Substitutions in a minibinder against a putative pre-16S rRNA nuclease

The binder covers a mostly helical surface of its target, a putative pre-16S rRNA nuclease. Nonpolar side chains on this surface lie among polar and charged ones, and the site takes in a short strand and nearby loop residues. The binder is a helical protein of 78 residues that meets the target with its first and third helices. All structures here are computed, and every effect on binding comes from a calculated assessment of the interface rather than from a measurement.

Target sequence: MLDGRIMGLDVGDKTIGVAVSDLMGLTAQGVKTIKRVGKKKDIEELKAIIKEKQVNKIVSGLPKNMNGTLGPQGEKVIKFCELVKAETGIDVEFWDERLSTVAAERSLLEADVSRQKRKKVIDMLAAVIILQGYLDFKINS

Starting binder sequence: SAEARLRQRIRDLRFIIRLLMRAIIIKGGDPEEVARVKRKYERMVARARNLEEINETLKAWIRRLFDMLLEAQARLEQ

This is the structural model for those sequences.
């Protein structure tokens, strides 16, 4: 049983998806999609969730180029997470989104889910997909 | 190999199916309906003759779960 929950983040340009683990560290559950208005206000919303859910670890998705290198979006994510660590004192570990988020979108596309419906599911679940992938890896390692 | 890629896609589809079922329940969907749909598709998977048929069955399951998730979300917004 964990001493606190793990929070999963899907940091985008317009939104931040937030998920938290259970106290067993087995399942991820979506909490909120923050509509971004500015880094300081975004982090204040994260702090409120951290306190409410007793979070003591953060895992953030990290988008990479097809060749495995960081692109501009990945660099923005790293910079934001550095500020999150500075403001909260909570370590942020990065998780490669290619293992779960890209596969999820491909799976929905192959199932003939419309683009509008795919966007809704990905927006709802991206943080959950990231965090659950991390939790599954930790259990099996 | 082509078989290895297909097995990986099946694992990916099952991962998404698991997350969709959980999300439906969290959004107030009926757990018994989720269980009934799960039993239906697991029976179809058990009868599948090859990995391609399993793959097609899992994709159909995703489509059903996706509609259930959107329905649950719409009820919350009312």
């Amino acid at each position: 049983m964990l001493d606190g929950r793990i929070m999963g983040l899907d940091v985008g340009d317009k939104t931040i998806g937030v998920a938290v683990s259970d106290l067993m560290g087995l399942t991820a559950q979506g909490v909120k999609t923050i509509k971004r208005v500015g880094k300081k206000k975004d982090i204040e919303e994260l702090k409120a969730i951290i306190k409410e859910k007793q979070v003591n670890k953060i895992v953030s998705g990290l988008p990479k180029n097809m060749n495995g290198t960081l692109g501009p979006q990945g660099e923005k994510v790293i910079k934001f997470c550095e500020l999150v660590k500075a403001e909260t004192g909570i370590d942020v570990e990065f998780w490669d989104e290619r293992l779960s988020t890209v596969a999820a979108e491909r799976s929905l596309l192959e199932a003939d889910v419309s683009r509008q419906k795919r966007k809704k599911v990905i927006d709802m679940l991206a943080a959950v997909i990231i965090l659950q992938g991390y939790l599954d890896f930790k259990i099996n390692s | 190999s082509a078989e290895a890629r297909l097995r990986q896609r099946i694992r990916d589809l099952r991962f998404i199916i698991r997350l969709l079922m959980r999300a439906i329940i969290i959004k107030g969907g009926d757990p018994e309906e989720v269980a009934r749909v799960k039993r239906k598709y697991e029976r179809m998977v058990a009868r599948a003759r090859n990995l391609e048929e399993i793959n097609e069955t899992l994709k159909a399951w995703i489509r059903r779960l996706f509609d259930m998730l959107l329905e649950a979300q719409a009820r919350l917004e009312q």

Residues of the target are always marked as such below, and all others belong to the binder. In the starting model, helix 1 lays F15, I16, L19 and L20 against a patch that includes target L125, V128, I129 and Q132. Toward one end of this helix R9 forms a salt bridge with target E110, and toward the other R22 and I26 reach the target's strand. Helix 3 contributes K59, R63 and F66. Each round makes a substitution in the running best, initially the starting design, and is judged against it.

Round 1 tests R22K in helix 1, where the arginine rests on target T27 and hydrogen bonds to target Q132 and the backbone of target A28. Predicted binding is reduced, and R22 stays. The lysine variant cannot be placed on the target with confidence, so its contacts are unknown. Lysine keeps the positive charge, which suggests that the position depends on the reach of arginine and on its guanidinium group, able to donate hydrogen bonds in several directions.

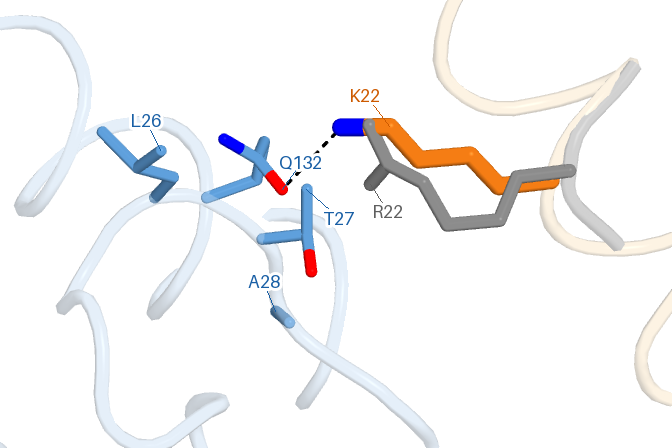
R22K beside target T27, A28 and Q132, with the old side chain in gray, the new one in orange and target residues in blue. Here and below, any dashes link polar atoms that lie close in one sampled model; the discussion ignores those that don't recur across predictions.

Round 2 makes W61M in helix 3, replacing a tryptophan that has no consistent contact with the target. The variant scores about level with the running best and is not carried forward. Methionine also makes no lasting contact, so the position probably matters little to the interface, although this says nothing about its role in the binder's own fold.

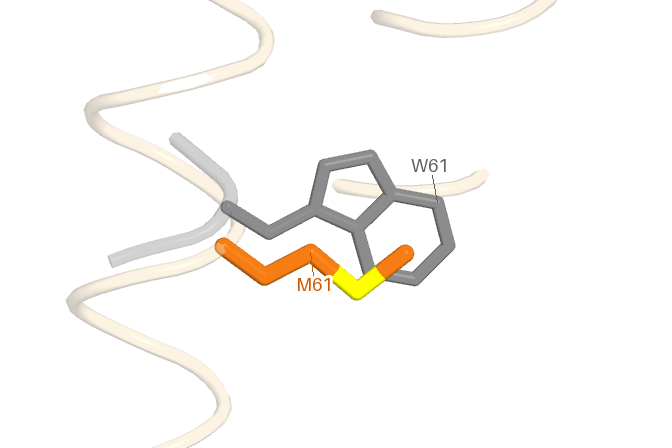
W61M, with no target residue near enough to be shown.

In round 3, L13F replaces a helix 1 leucine that lies against target S107. Predicted binding is essentially unchanged, and the running best keeps its leucine. The phenylalanine touches target S107 and E110, while elsewhere F15 gains contact with target G133, I62 with target A111 and Q73 with target M124. These additions bring no net benefit, perhaps because a nonpolar ring offers little to a serine and a glutamate.

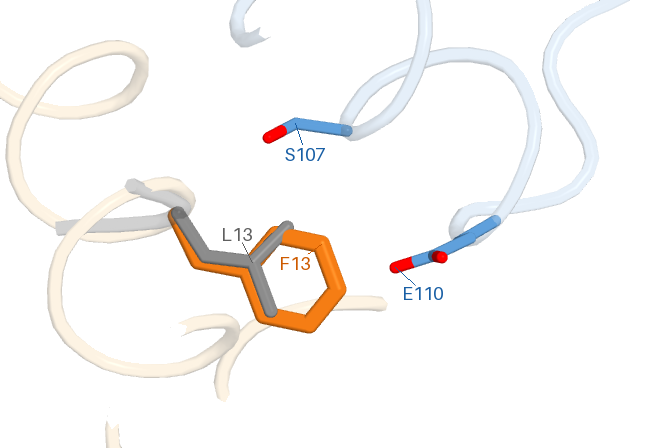
L13F with target S107 and E110.

Round 4 introduces A23Y in helix 1, at an alanine that does not consistently reach the target. The modelled interaction gets weaker, so the substitution is dropped. No reliable arrangement of the complex emerges for this variant. One possible explanation is that the space between helix 1 and the target is too narrow here for a tyrosine ring.

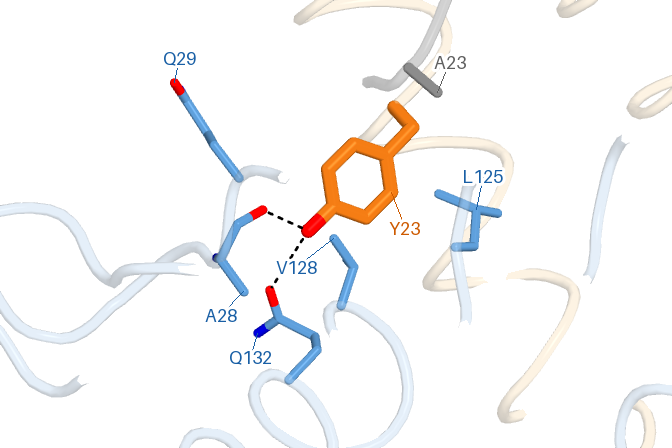
A23Y among target A28, Q29, L125, V128 and Q132.

Round 5 tests I26Q near the end of helix 1, where isoleucine leans on target Q29. The variant scores above the running best and takes its place. Glutamine preserves the contact with target Q29 and adds a hydrogen bond to the backbone of target G30, and K27 now meets target M124. The likely advantage is that an amide can pair with an available backbone group of the strand, which a hydrocarbon side chain cannot do.

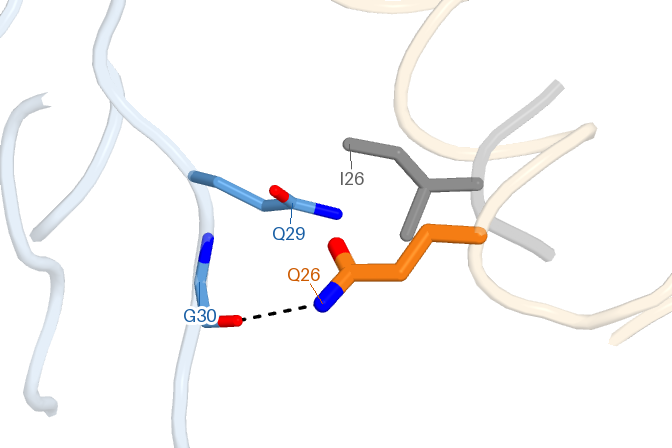
I26Q next to target Q29 and G30.

Round 6 makes F66W in helix 3, where phenylalanine sits against target V113, K117 and V121. Predicted binding is reduced, and tryptophan is not adopted. The position of this variant on the target is too uncertain for contacts to be assigned. The larger indole ring may be hard to accommodate where the target's loop meets its helix.

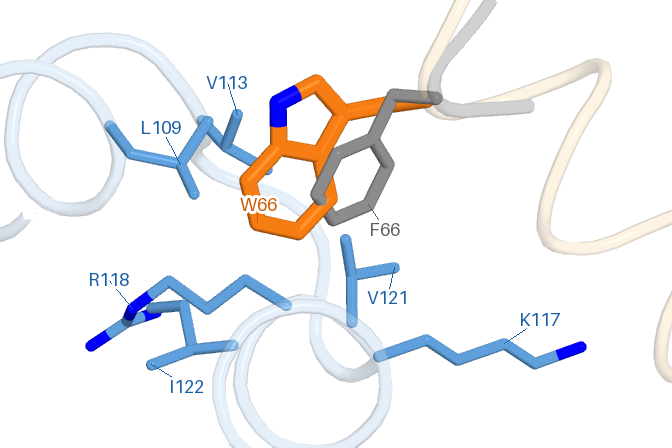
F66W with nearby target residues, including V113, K117 and V121.

In round 7, L13K replaces the leucine that contacts target S107. The modelled interaction gets much stronger, and the design carrying L13K+I26Q becomes the running best. Lysine lies along target S107 and E110 and forms a salt bridge with the glutamate. Elsewhere D12 gains contact with target A103, while I16 leaves target A104 and R63 loses its hydrogen bond to the backbone of target A111. Since phenylalanine reaches the same target residues without benefit, the complementary charge is the probable source of the gain.

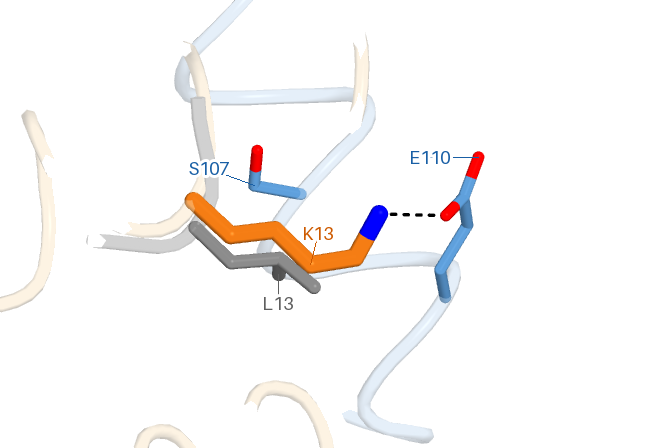
L13K with target S107 and E110.

Round 8 tests R63F in helix 3, whose arginine now hydrogen bonds to the backbone of target D112. This variant scores below the running best, and R63 is retained. Phenylalanine rests against target D112 but cannot donate a hydrogen bond. An acidic loop with accessible backbone carbonyls presumably suits a positively charged donor better than a nonpolar ring.

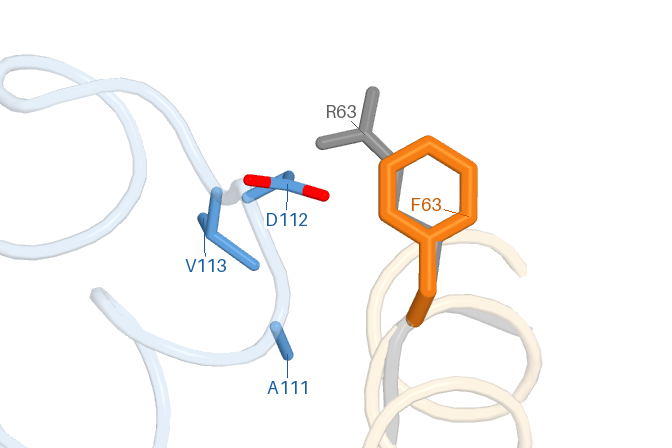
R63F beside target A111, D112 and V113.

Round 9 makes F15N in helix 1, where the phenyl ring covers target I129, Q132 and G133. Predicted binding is reduced, and the running best stands. Asparagine only grazes target D136, and L19 loses contact with target V128, although R63 regains its hydrogen bond to the backbone of target A111. A glycine leaves a shallow hollow on a helix, and a short polar side chain probably cannot cover the one at target G133 as a flat ring does.

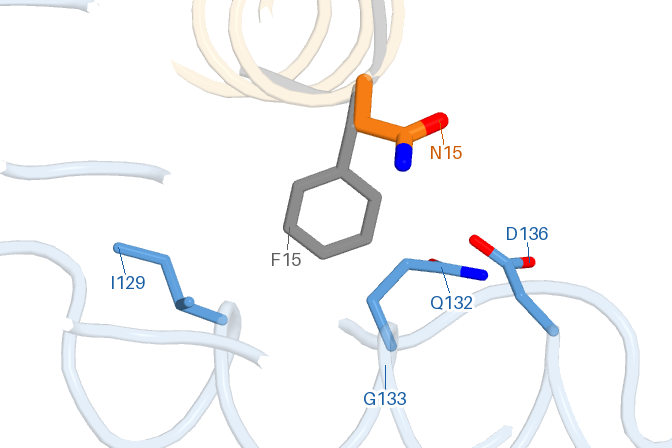
F15N with target I129, Q132, G133 and D136.

Round 10 tries F15L, again replacing the ring that lies on target I129, Q132 and G133. The modelled interaction gets weaker, so leucine is set aside. It makes only marginal contact with target Q132 and D136. Nonpolar character alone thus seems insufficient, and the length and flat shape of phenylalanine are likely to matter too.

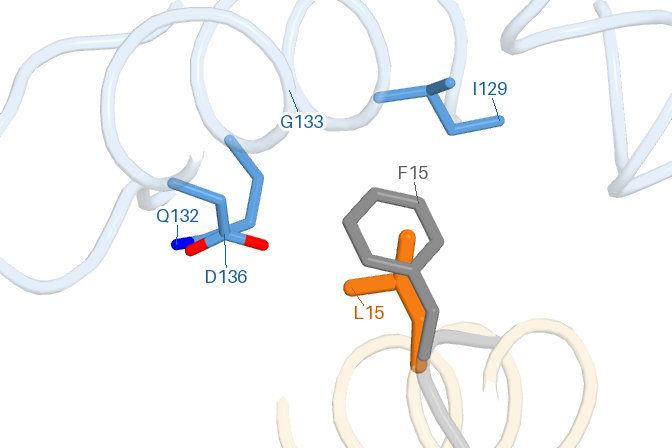
F15L near target I129, Q132, G133 and D136.

In round 11, F15Y adds a hydroxyl to the same ring over target I129, Q132 and G133. The variant scores far below the running best and is discarded. Tyrosine merely brushes those residues and target D136. L19 parts from target V128 and K27 from target M124, while R63 recovers its hydrogen bond to the backbone of target A111. The hydroxyl may lack room or a suitable partner, displacing the ring and disturbing the fit further along helix 1.

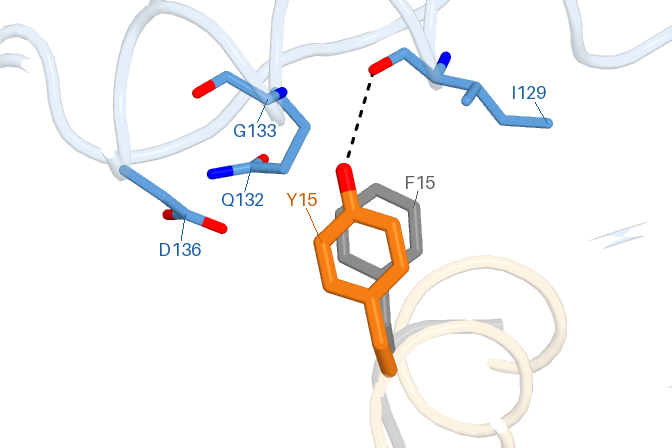
F15Y alongside target I129, Q132, G133 and D136.

Round 12 tests F15S, putting serine in place of the phenylalanine that meets target I129, Q132 and G133. Predicted binding is greatly reduced, and F15 remains. Serine has no persistent contact with the target. A salt bridge between R18 and target D136 also disappears, as does the contact of R22 with target T27, which suggests that the ring helps seat its neighbours on the helix.

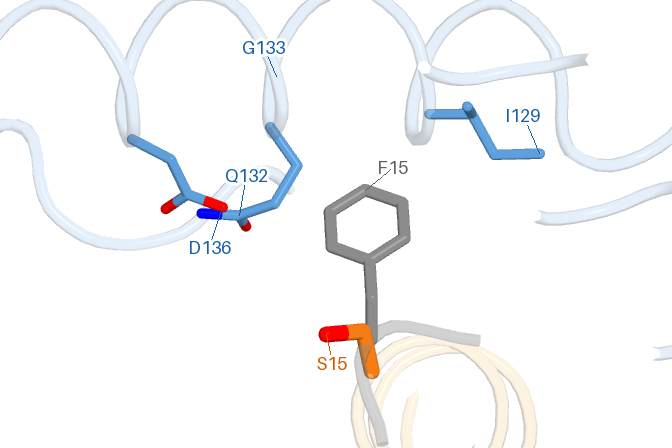
F15S with target I129, Q132, G133 and D136.

Round 13 makes A23I, at an alanine that lightly touches target L125 in the running best. The modelled interaction gets weaker, and alanine is kept. Isoleucine reaches target V128, I16 and F66 gain contact with target A104 and L108 respectively, and R63 hydrogen bonds to the backbone of target A111. However, K13 leaves target S107, F15 leaves target G133, and R22 loses its hydrogen bond to the backbone of target A28. Taken with A23Y, this suggests that bulk here shifts helix 1 at the expense of more valuable contacts.

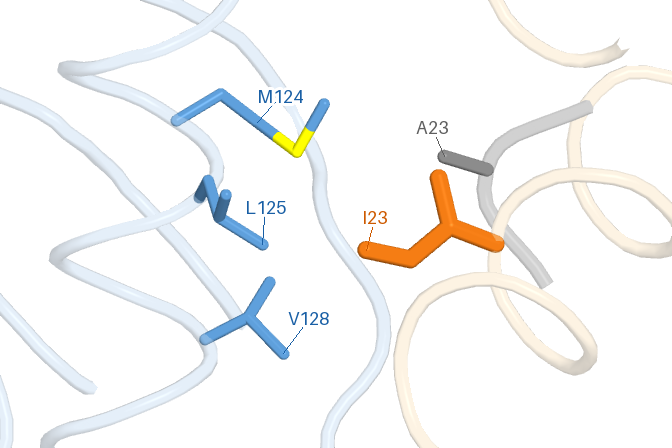
A23I beside target M124, L125 and V128.

In round 14, F66V replaces the phenylalanine resting on target V113, K117 and V121. Predicted binding is greatly improved, making this variant the running best. Valine retains the same partners. In addition, D67 forms a salt bridge with target K117, R63 hydrogen bonds to the backbone of target A111, and I16 contacts target I129. A compact side chain plausibly lets helix 3 settle more closely on the target, a reading that also fits the loss with tryptophan.

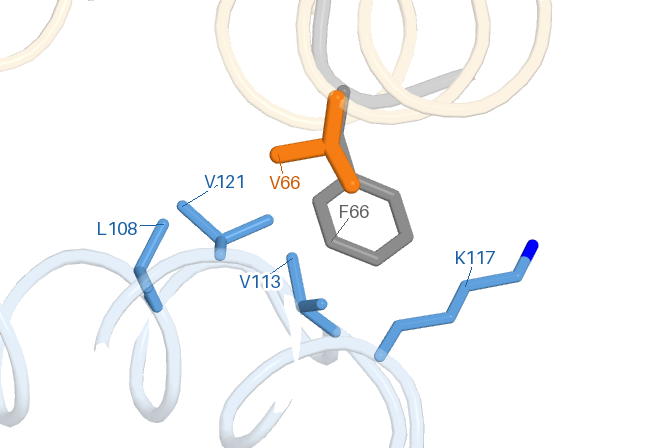
F66V among target L108, V113, K117 and V121.

Round 15 tests A2E at the start of helix 1, where alanine makes no regular contact with the target. Predicted binding is about the same, and the substitution is not taken up. The glutamate does not engage the target either, and its charge is probably too distant to matter.

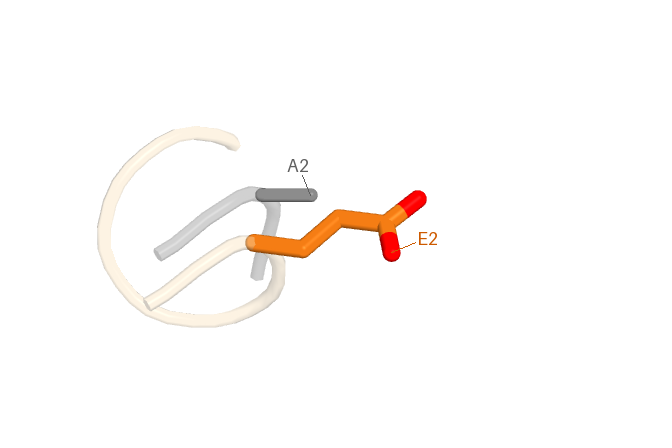
A2E, with no target residue close enough to be shown.

Round 16 makes A23S, replacing the alanine in faint contact with target L125. The variant scores roughly level with the running best, which stays as it is. Serine touches target L125 just as lightly. Set beside tyrosine and isoleucine, it suggests that size matters more than polarity at this position.

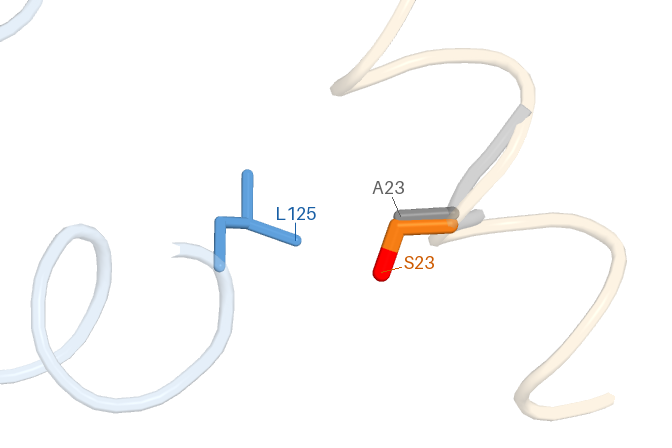
A23S next to target L125.

The best design of the series carries L13K+I26Q+F66V. It scores far above the starting design, and its interface is predicted with confidence.

Final binder sequence: SAEARLRQRIRDKRFIIRLLMRAIIQKGGDPEEVARVKRKYERMVARARNLEEINETLKAWIRRLVDMLLEAQARLEQ

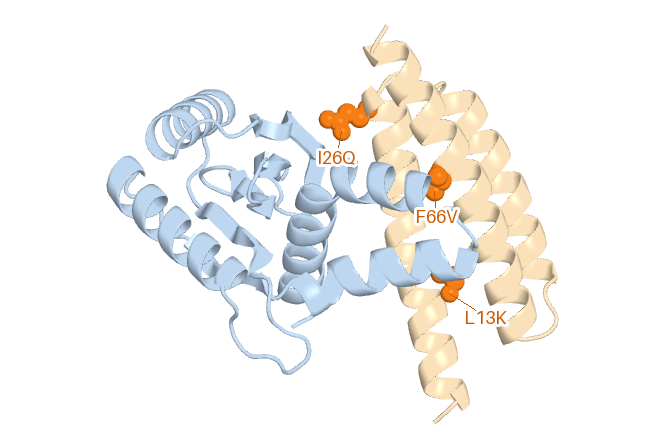
The whole final complex, with the target in pale blue, the binder in pale orange and the side chains that differ from the start as orange spheres.

Against this target, the predictions favor a closely fitted nonpolar centre bordered by matched polar groups. On helix 1, F15, I16 and L19 cover target V128, I129, Q132 and G133, and position 15 prefers phenylalanine to every alternative tried, especially tyrosine and serine. On helix 3, position 66 does best with compact, nonpolar valine against target V113, K117 and V121. Around this centre, the models favor lysine at 13 to pair with target E110, and hydrogen-bonding side chains that reach the target's backbone: arginine at 22 and glutamine at 26 for the strand, and arginine at 63 for the stretch at target A111 and D112. Salt bridges from R9, D12, R18 and D67 to target E110, R106, D136 and K117, respectively, also line the final model, although no substitution tests them directly.

The predictions argue against bulky residues at 23, where alanine or serine fits, against aromatic rings at 66, and against giving up the arginine hydrogen bonds at 22 and 63. The substitutions tried at 2 and 61, away from the interface, make little difference. Additional contacts alone do not ensure better predicted binding, which appears to depend on each side chain suiting the space and chemistry of the target surface it faces.